The target is a cupin domain-containing protein from Mycobacteroides abscessus, possibly just one domain of it. Its site is a patch of strands and loops where charged side chains surround a few hydrophobic ones. The binder is a helical minibinder of 69 residues. All structures and binding outcomes here are computed, not measured.

Target sequence: MANEEAQPQPGHVTNNGHVWGSLAGDAIEVGRRGWVIGAFFDSSDVRLCRDLEVKYGEFVQGTDPRHPAKVSSTTEFTFVLSGAVRAVVGSDELILSQGDYVLIHPGTPNNTVLEVLEDAQILTVKAPSDPMAKREIGDTARCSGQVTA

Starting binder: MYEEFKKDSKEFAERKGLPPGYFGESDDIVDYIKEMPDKENKKEFLKLLEKYKGLFDPLSFERIKKAVE

Modelled complex:
């Protein structure tokens, strides 16, 4: 049986112009790379939103995300929908598991998925939606958050 | 400047028969370039990105350029 080709579907638009859908379904639409809502969508897309952006991510235990530390001028609110991750936020190392969240104020260096402890589903909300607001800090900041035995 | 970049990148993708890119962060651009099958398309996209270099921090833009190689 050939795999059914995943055809990304826009969410469902209500009669009053609201939208609903599923995070995993919306996030894997061609080109989205996890993005569900934000200012980077086309002006005709009902998911275009400048007040907030939403990204859904799935992470597999044992994979190294290998992200450098980053900083943003926007507020970030990251949720762990399932699984567990190790995060570094400023000078704090956190273990976030299902139902946990972290609020990151603008200007705070962070790596919210430093290590994937259990296969995880993560939802990240940033407000406002300001594309390219996230800036890389460099390897020295990453080294301070690195976990190696 | 971002809105003009968004329009130009959409037109590029349509002209080349490529999937759309929704660029919220520099990693999205890096991944988009890496997934392109044609190196000449990668080079052409980089030329477009040079017009919008001011949108990116220098470390991010270096990663973007490396993705073309």
């Amino acid at each position: 049986m050939a795999n059914e080709e995943a055809q990304p579907q826009p969410g469902h638009v209500t009669n009053n112009g609201h939208v609903w859908g599923s995070l995993a379904g919306d996030a894997i639409e061609v080109g989205r790379r996890g993005w569900v809502i934000g200012a980077f969508f086309d002006s005709s897309d009902v998911r275009l939103c400048r007040d907030l952006e939403v990204k859904y991510g799935e992470f597999v235990q044992g994979t190294d995300p290998r992200h450098p530390a980053k900083v943003s001028s926007t507020t970030e609110f990251t949720f762990v929908l399932s699984g567990a991750v190790r995060a570094v936020v400023g000078s704090d190392e956190l273990i976030l598991s299902q139902g946990d969240y972290v609020l990151i104020h603008p200007g705070t260096p962070n790596n919210t998925v430093l290590e994937v402890l259990e296969d995880a589903q993560i939802l990240t909300v940033k407000a406002p939606s300001d594309p390219m607001a996230k800036r890389e800090i460099g390897d020295t900041a990453r080294c301070s958050g690195q976990v190696t035995a | 400047m971002y809105e003009e970049f968004k329009k130009d990148s959409k037109e590029f993708a349509e002209r080349k028969g490529l999937p759309p890119g929704y660029f919220g962060e520099s990693d999205d651009i890096v991944d988009y370039i890496k997934e392109m099958p044609d190196k000449e398309n990668k080079k052409e996209f980089l030329k477009l990105l040079e017009k919008y270099k001011g949108l990116f921090d220098p470390l991010s833009f270096e990663r973007i350029k490396k993705a073309v190689e």

On the target, W35, F40, F41, P131 and M132 supply the nonpolar surface, with R33, K55 and K70 among the positive residues and D42 and E136 among the negative.

## Design 1

The variant with E3→D, D28→E and R63→Q should bind less tightly than the starting design, by prediction. In helix 1, D3 keeps the salt bridge to target R50, and in helix 2, the longer E28 gains one to target K55. In helix 4, however, neutral Q63 gives up arginine's bridge to target E136, a loss that may outweigh the gain.

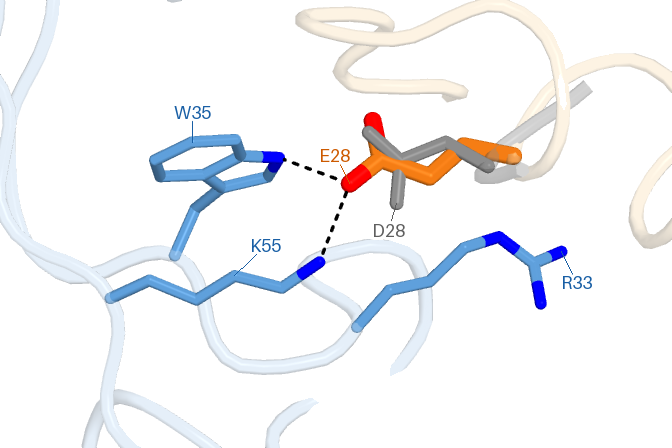
D28→E beside target R33, W35 and K55, with the old side chain gray, the new one orange and the target's residues blue. Each close-up shows one of several predicted models, with close polar atoms joined by dashes; only those that persist from model to model count as bonds in the text.

## Design 2

Under Y2→F, S60→A and R63→A, the interface is predicted to weaken. F2, in helix 1, packs against target F40, P131 and M132 just as tyrosine does. Neither alanine holds on to target E136, so the loosened grip of helix 4 is a plausible cause.

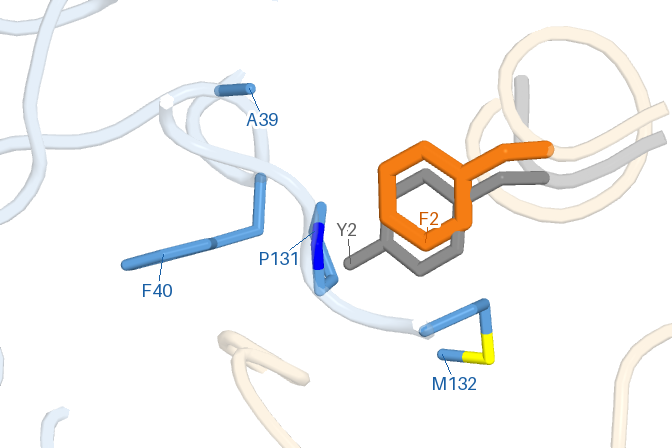
Y2→F with target F40, P131 and M132.

## Design 3

Bearing K6→N and P20→R, the binder is expected to bind far less strongly, and it has no reliable pose. In the starting design, K6 reaches from helix 1 to hydrogen-bond with the backbone of target A39 and F41, while loop residue P20 only grazes the target. Asparagine may be too short to replace lysine, though arginine could also contribute.

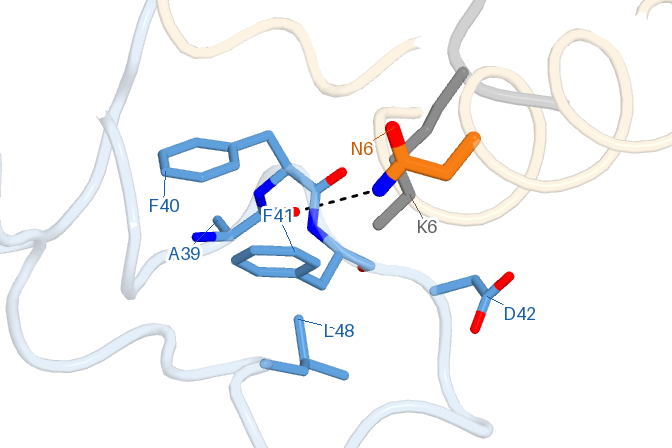
K6→N near target A39, F40, F41 and D42.

## Design 4

The variant with E3→A, F23→W and E25→Q should bind far less tightly, and the model cannot place it confidently. Removing the acids forfeits salt bridges from E3 to target R50 and from loop residue E25 to target K55 and K134. Tryptophan also adds bulk where F23 makes little contact. Any of these could matter.

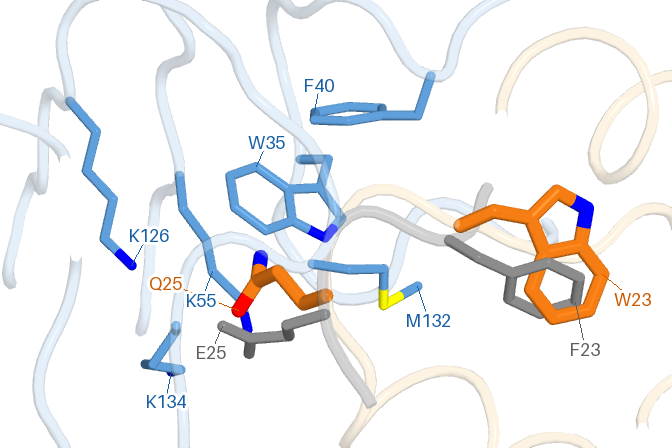
E25→Q and F23→W overlaid on the earlier pose, near target W35, F40, K55 and K134.

## Design 5

Under Y2→Q and R63→F, the modelled interface becomes much weaker. Polar Q2 merely brushes target P131, abandoning the hydrophobic patch that the tyrosine ring covers. F63 still lies against target E136 but cannot pair with its charge. Both ends of the binder thus lose a contact.

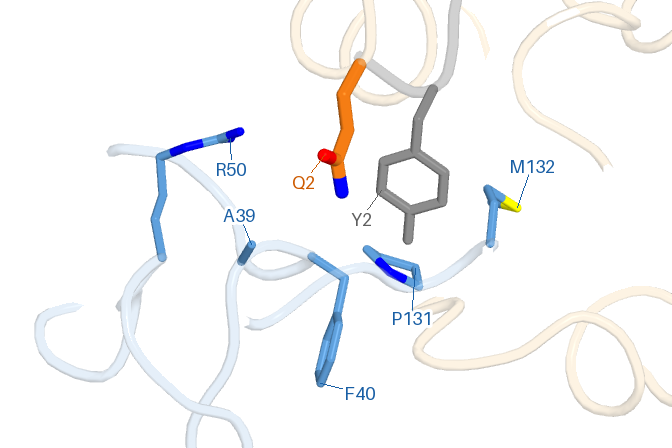
Y2→Q near target F40, P131 and M132.

## Design 6

Bearing P20→F, G24→P and L55→M, the binder is predicted to bind more strongly. In the loop after helix 1, F20 gains a backbone hydrogen bond to target G31. P24 keeps glycine's backbone bond to target M132 and adds a ring that nestles against target W35, F40 and P131, perhaps also stiffening the loop. In helix 3, M55 packs on target M132, which leucine only skims.

Elsewhere, K6 gains a salt bridge to target D42, while E3 loses its bridge to target R50. No single change can be credited, and all three carry forward in the best design so far.

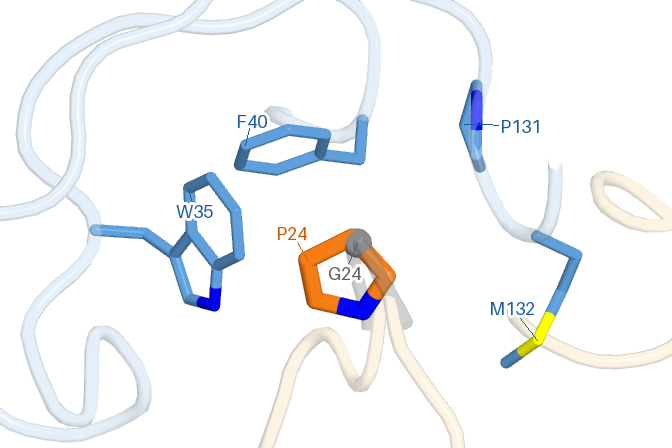
G24→P with target W35, F40, P131 and M132.

## Design 7

The variant with Y2→I, F23→D and P24→Y should bind far less tightly than the best design so far, and no dependable pose emerges. It replaces both rings that rest on target F40 and P131, and puts a charge at a hydrophobic loop position. Disrupted packing is a reasonable guess.

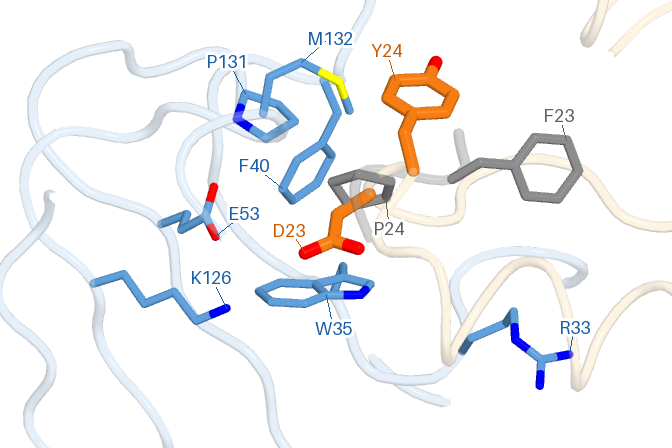
P24→Y and F23→D near target W35, F40, P131 and M132.

## Design 8

Under Y22→F and P24→D, the interface is predicted to become much weaker. D24 loses contact with target P131 and sits near target E53, where like charges probably repel. The binder shifts, and loop residues F20 and F22 both lose their backbone bonds to target G31.

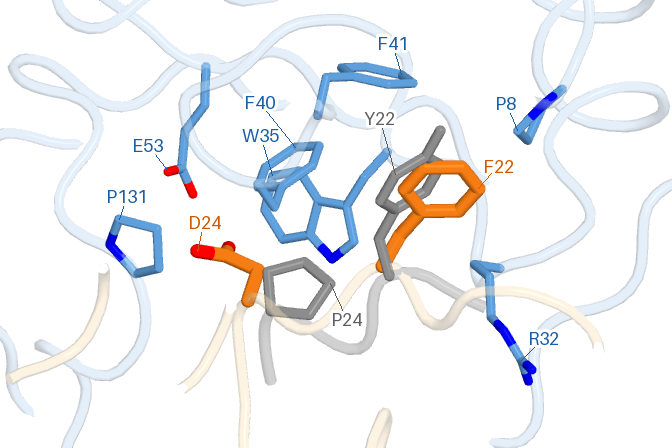
Y22→F and P24→D among target R32, W35, F40, F41 and E53.

## Design 9

Bearing F23→L and I29→V, the binder is expected to bind more strongly. Before and after, loop position 23 only brushes target R33 and M132, and position 29 in helix 2 only brushes target M132. The smaller side chains may let helix 2 settle, since its Y32 now packs on target R33, but the contacts explain little. Both changes join the best design so far.

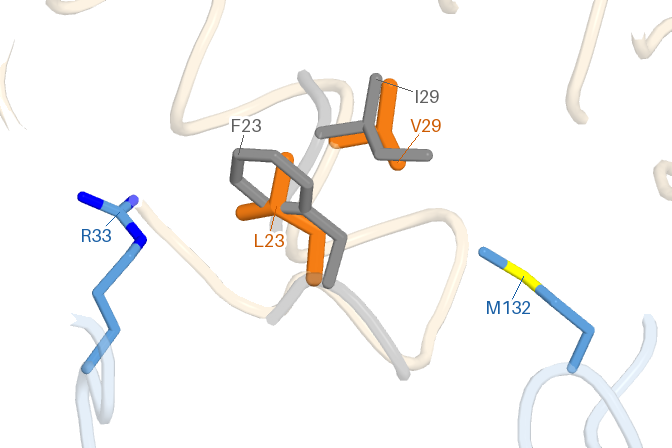
F23→L and I29→V near target R33 and M132.

## Design 10

The variant with E35→G, F56→N and L59→I should bind far less tightly, and its placement is uncertain. Glycine removes the salt bridge from helix 2 to target R33, and asparagine removes a loop ring that packs on target M132. Isoleucine reshapes the helix 4 side chain lying against target E136 and I137. Their effects cannot be separated.

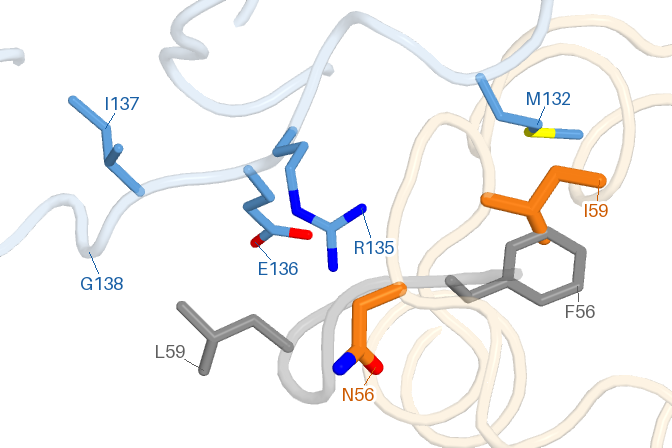
L59→I and F56→N overlaid on the earlier pose, near target M132, E136 and I137.

## Design 11

Under K6→I, Y22→F and D27→R, the computed interface becomes much weaker. I6 cannot make lysine's bonds to target D42 and the neighboring backbone. In helix 2, R27 loses aspartate's bridge to target K70 and brings positive charge near target K55 and K134. F22 still packs on target F40 and F41, so the charge changes are likelier causes.

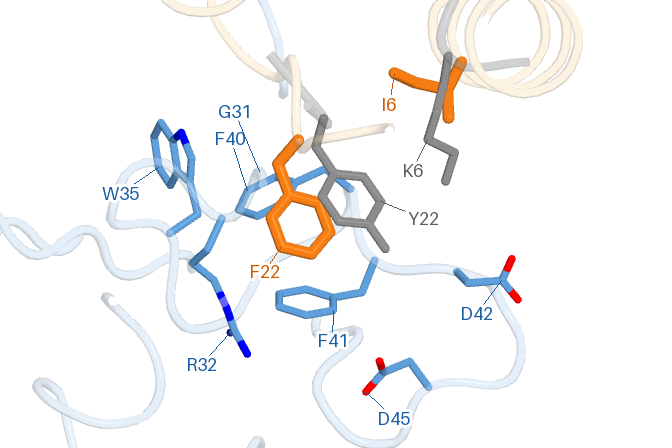
Y22→F and K6→I near target G31, F40, F41 and D42.

## Design 12

Bearing Y2→F, D31→L and E35→R, the binder is predicted to bind far less strongly. F2 preserves tyrosine's packing, and L31 in helix 2 gains contact with target R33. Reversing the charge at binder position 35, though, breaks the salt bridge to that arginine. This may be why the pose moves and K6 parts from target D42.

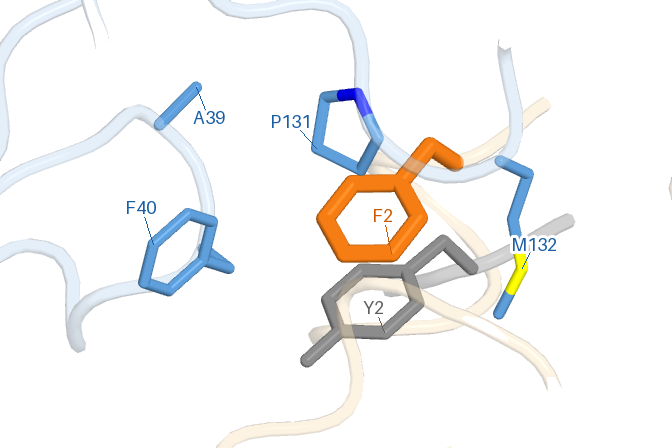
Y2→F beside target A39, F40, P131 and M132.

## Design 13

The variant with F20→L and D27→E should bind less tightly in the model. L20 loses the packing and backbone bond that phenylalanine has with target G31. E27 leaves target H67 and K70 to pair with target K134, while binder D28 loses its bridge to target K55. Keeping the charge does not keep the same partners.

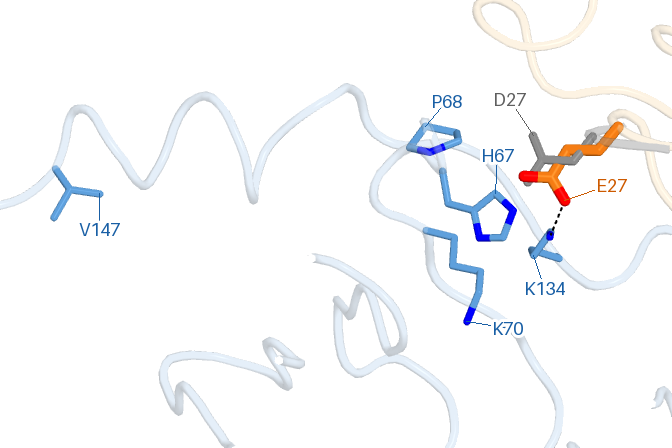
D27→E with target H67, K70 and K134.

## Design 14

Under D57→E, S60→D and R63→Q, the interface is expected to weaken. All three original residues, in and just before helix 4, engage target E136: D57 and S60 through hydrogen bonds, R63 through a salt bridge. None of the replacements does, and the added negative charge probably suits that glutamate poorly.

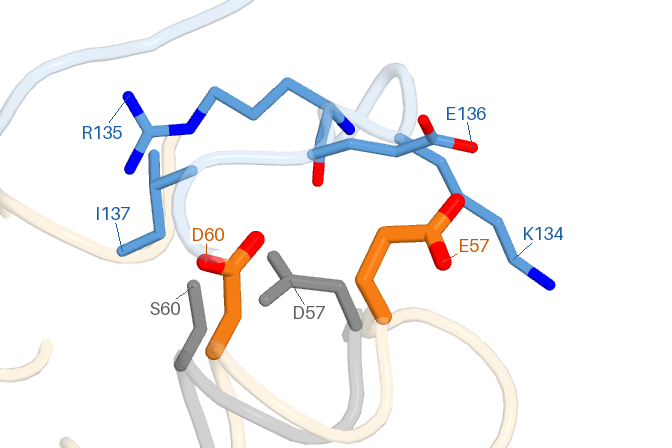
D57→E and S60→D near target R135, E136 and I137.

## Design 15

Bearing P24→Y and L59→Y, the binder is predicted to bind far less strongly. Y24 adds hydrogen bonds to target E53, S129 and D130 but loses the backbone bond to target M132, and F20 comes away from target G31. Y59 trades target I137 for P68 and G138. The larger rings may make new contacts at the expense of the existing fit.

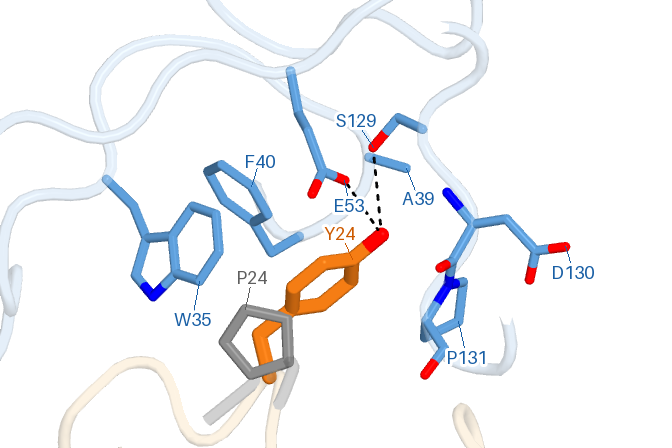
P24→Y among target W35, F40, E53, S129 and D130.

## Design 16

The variant with Y2→F and E25→K should bind far less tightly, by prediction. F2 again keeps its packing. E25 pairs with target K126 while lying near target E53, and lysine swaps that attraction and repulsion. Binder Y32 also loses target R33, but the contacts do not clearly account for so large a drop.

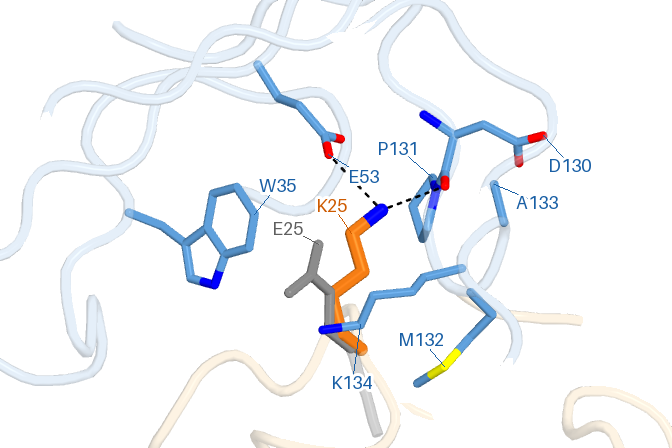
E25→K near target W35, E53, D130 and K134.

## Design 17

Under K10→R, M55→A and D57→S, the modelled interface becomes much weaker. R10, in helix 1, keeps the bridge to target D42, and A55 still touches target M132. However, S57 barely reaches target R135 and E136, while binder F56 and L59 lose their packing on target M132 and E136. The smaller side chains seem to leave this region poorly supported.

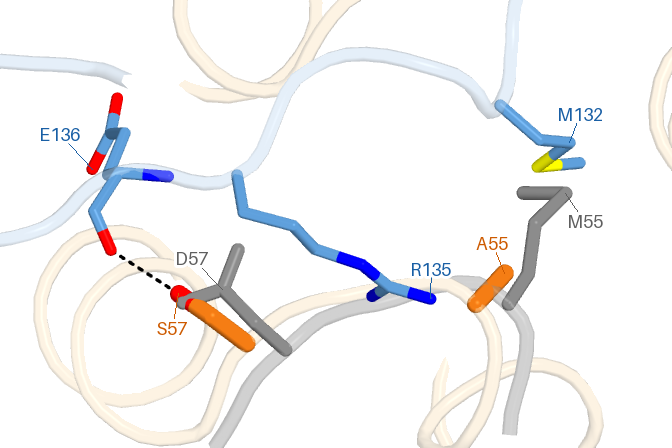
D57→S and M55→A near target M132, R135 and E136.

## What the predictions favor

Design 9 is the best overall, carrying P20→F, F23→L, G24→P, I29→V and L55→M. It is predicted to bind far better than the start, with a confidently modelled interface.

Final binder: MYEEFKKDSKEFAERKGLPFGYLPESDDVVDYIKEMPDKENKKEFLKLLEKYKGMFDPLSFERIKKAVE

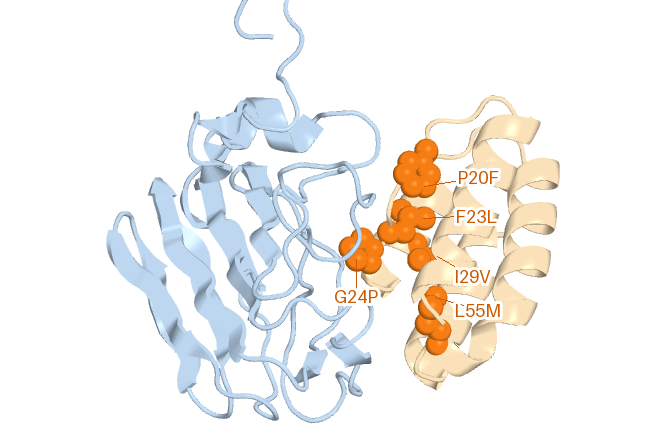
The final complex, with the target pale blue, the binder pale orange and the side chains that differ from the start as orange spheres.

Because changes come in groups, preferences at single positions are inferences. The predictions favor covering the target's hydrophobic patch with aromatic rings at binder positions 2, 22 and 56, a compact proline at 24 and methionine at 55. They also favor a loop whose backbone bonds to target G31 and M132, with F20, and modest hydrophobic side chains at 23 and 29.

Around that patch, the target appears to want lysine at binder position 6 for D42 and the adjacent backbone, and acids at 25, 27, 28 and 35 for K126, K70, K55 and R33. Binder D57, L59, S60 and R63 together hold target E136. The changes to avoid, on these predictions, are reversing those charges, removing R63, putting a bulky or acidic residue at 24, and replacing the rings at 2 or 56 with polar side chains.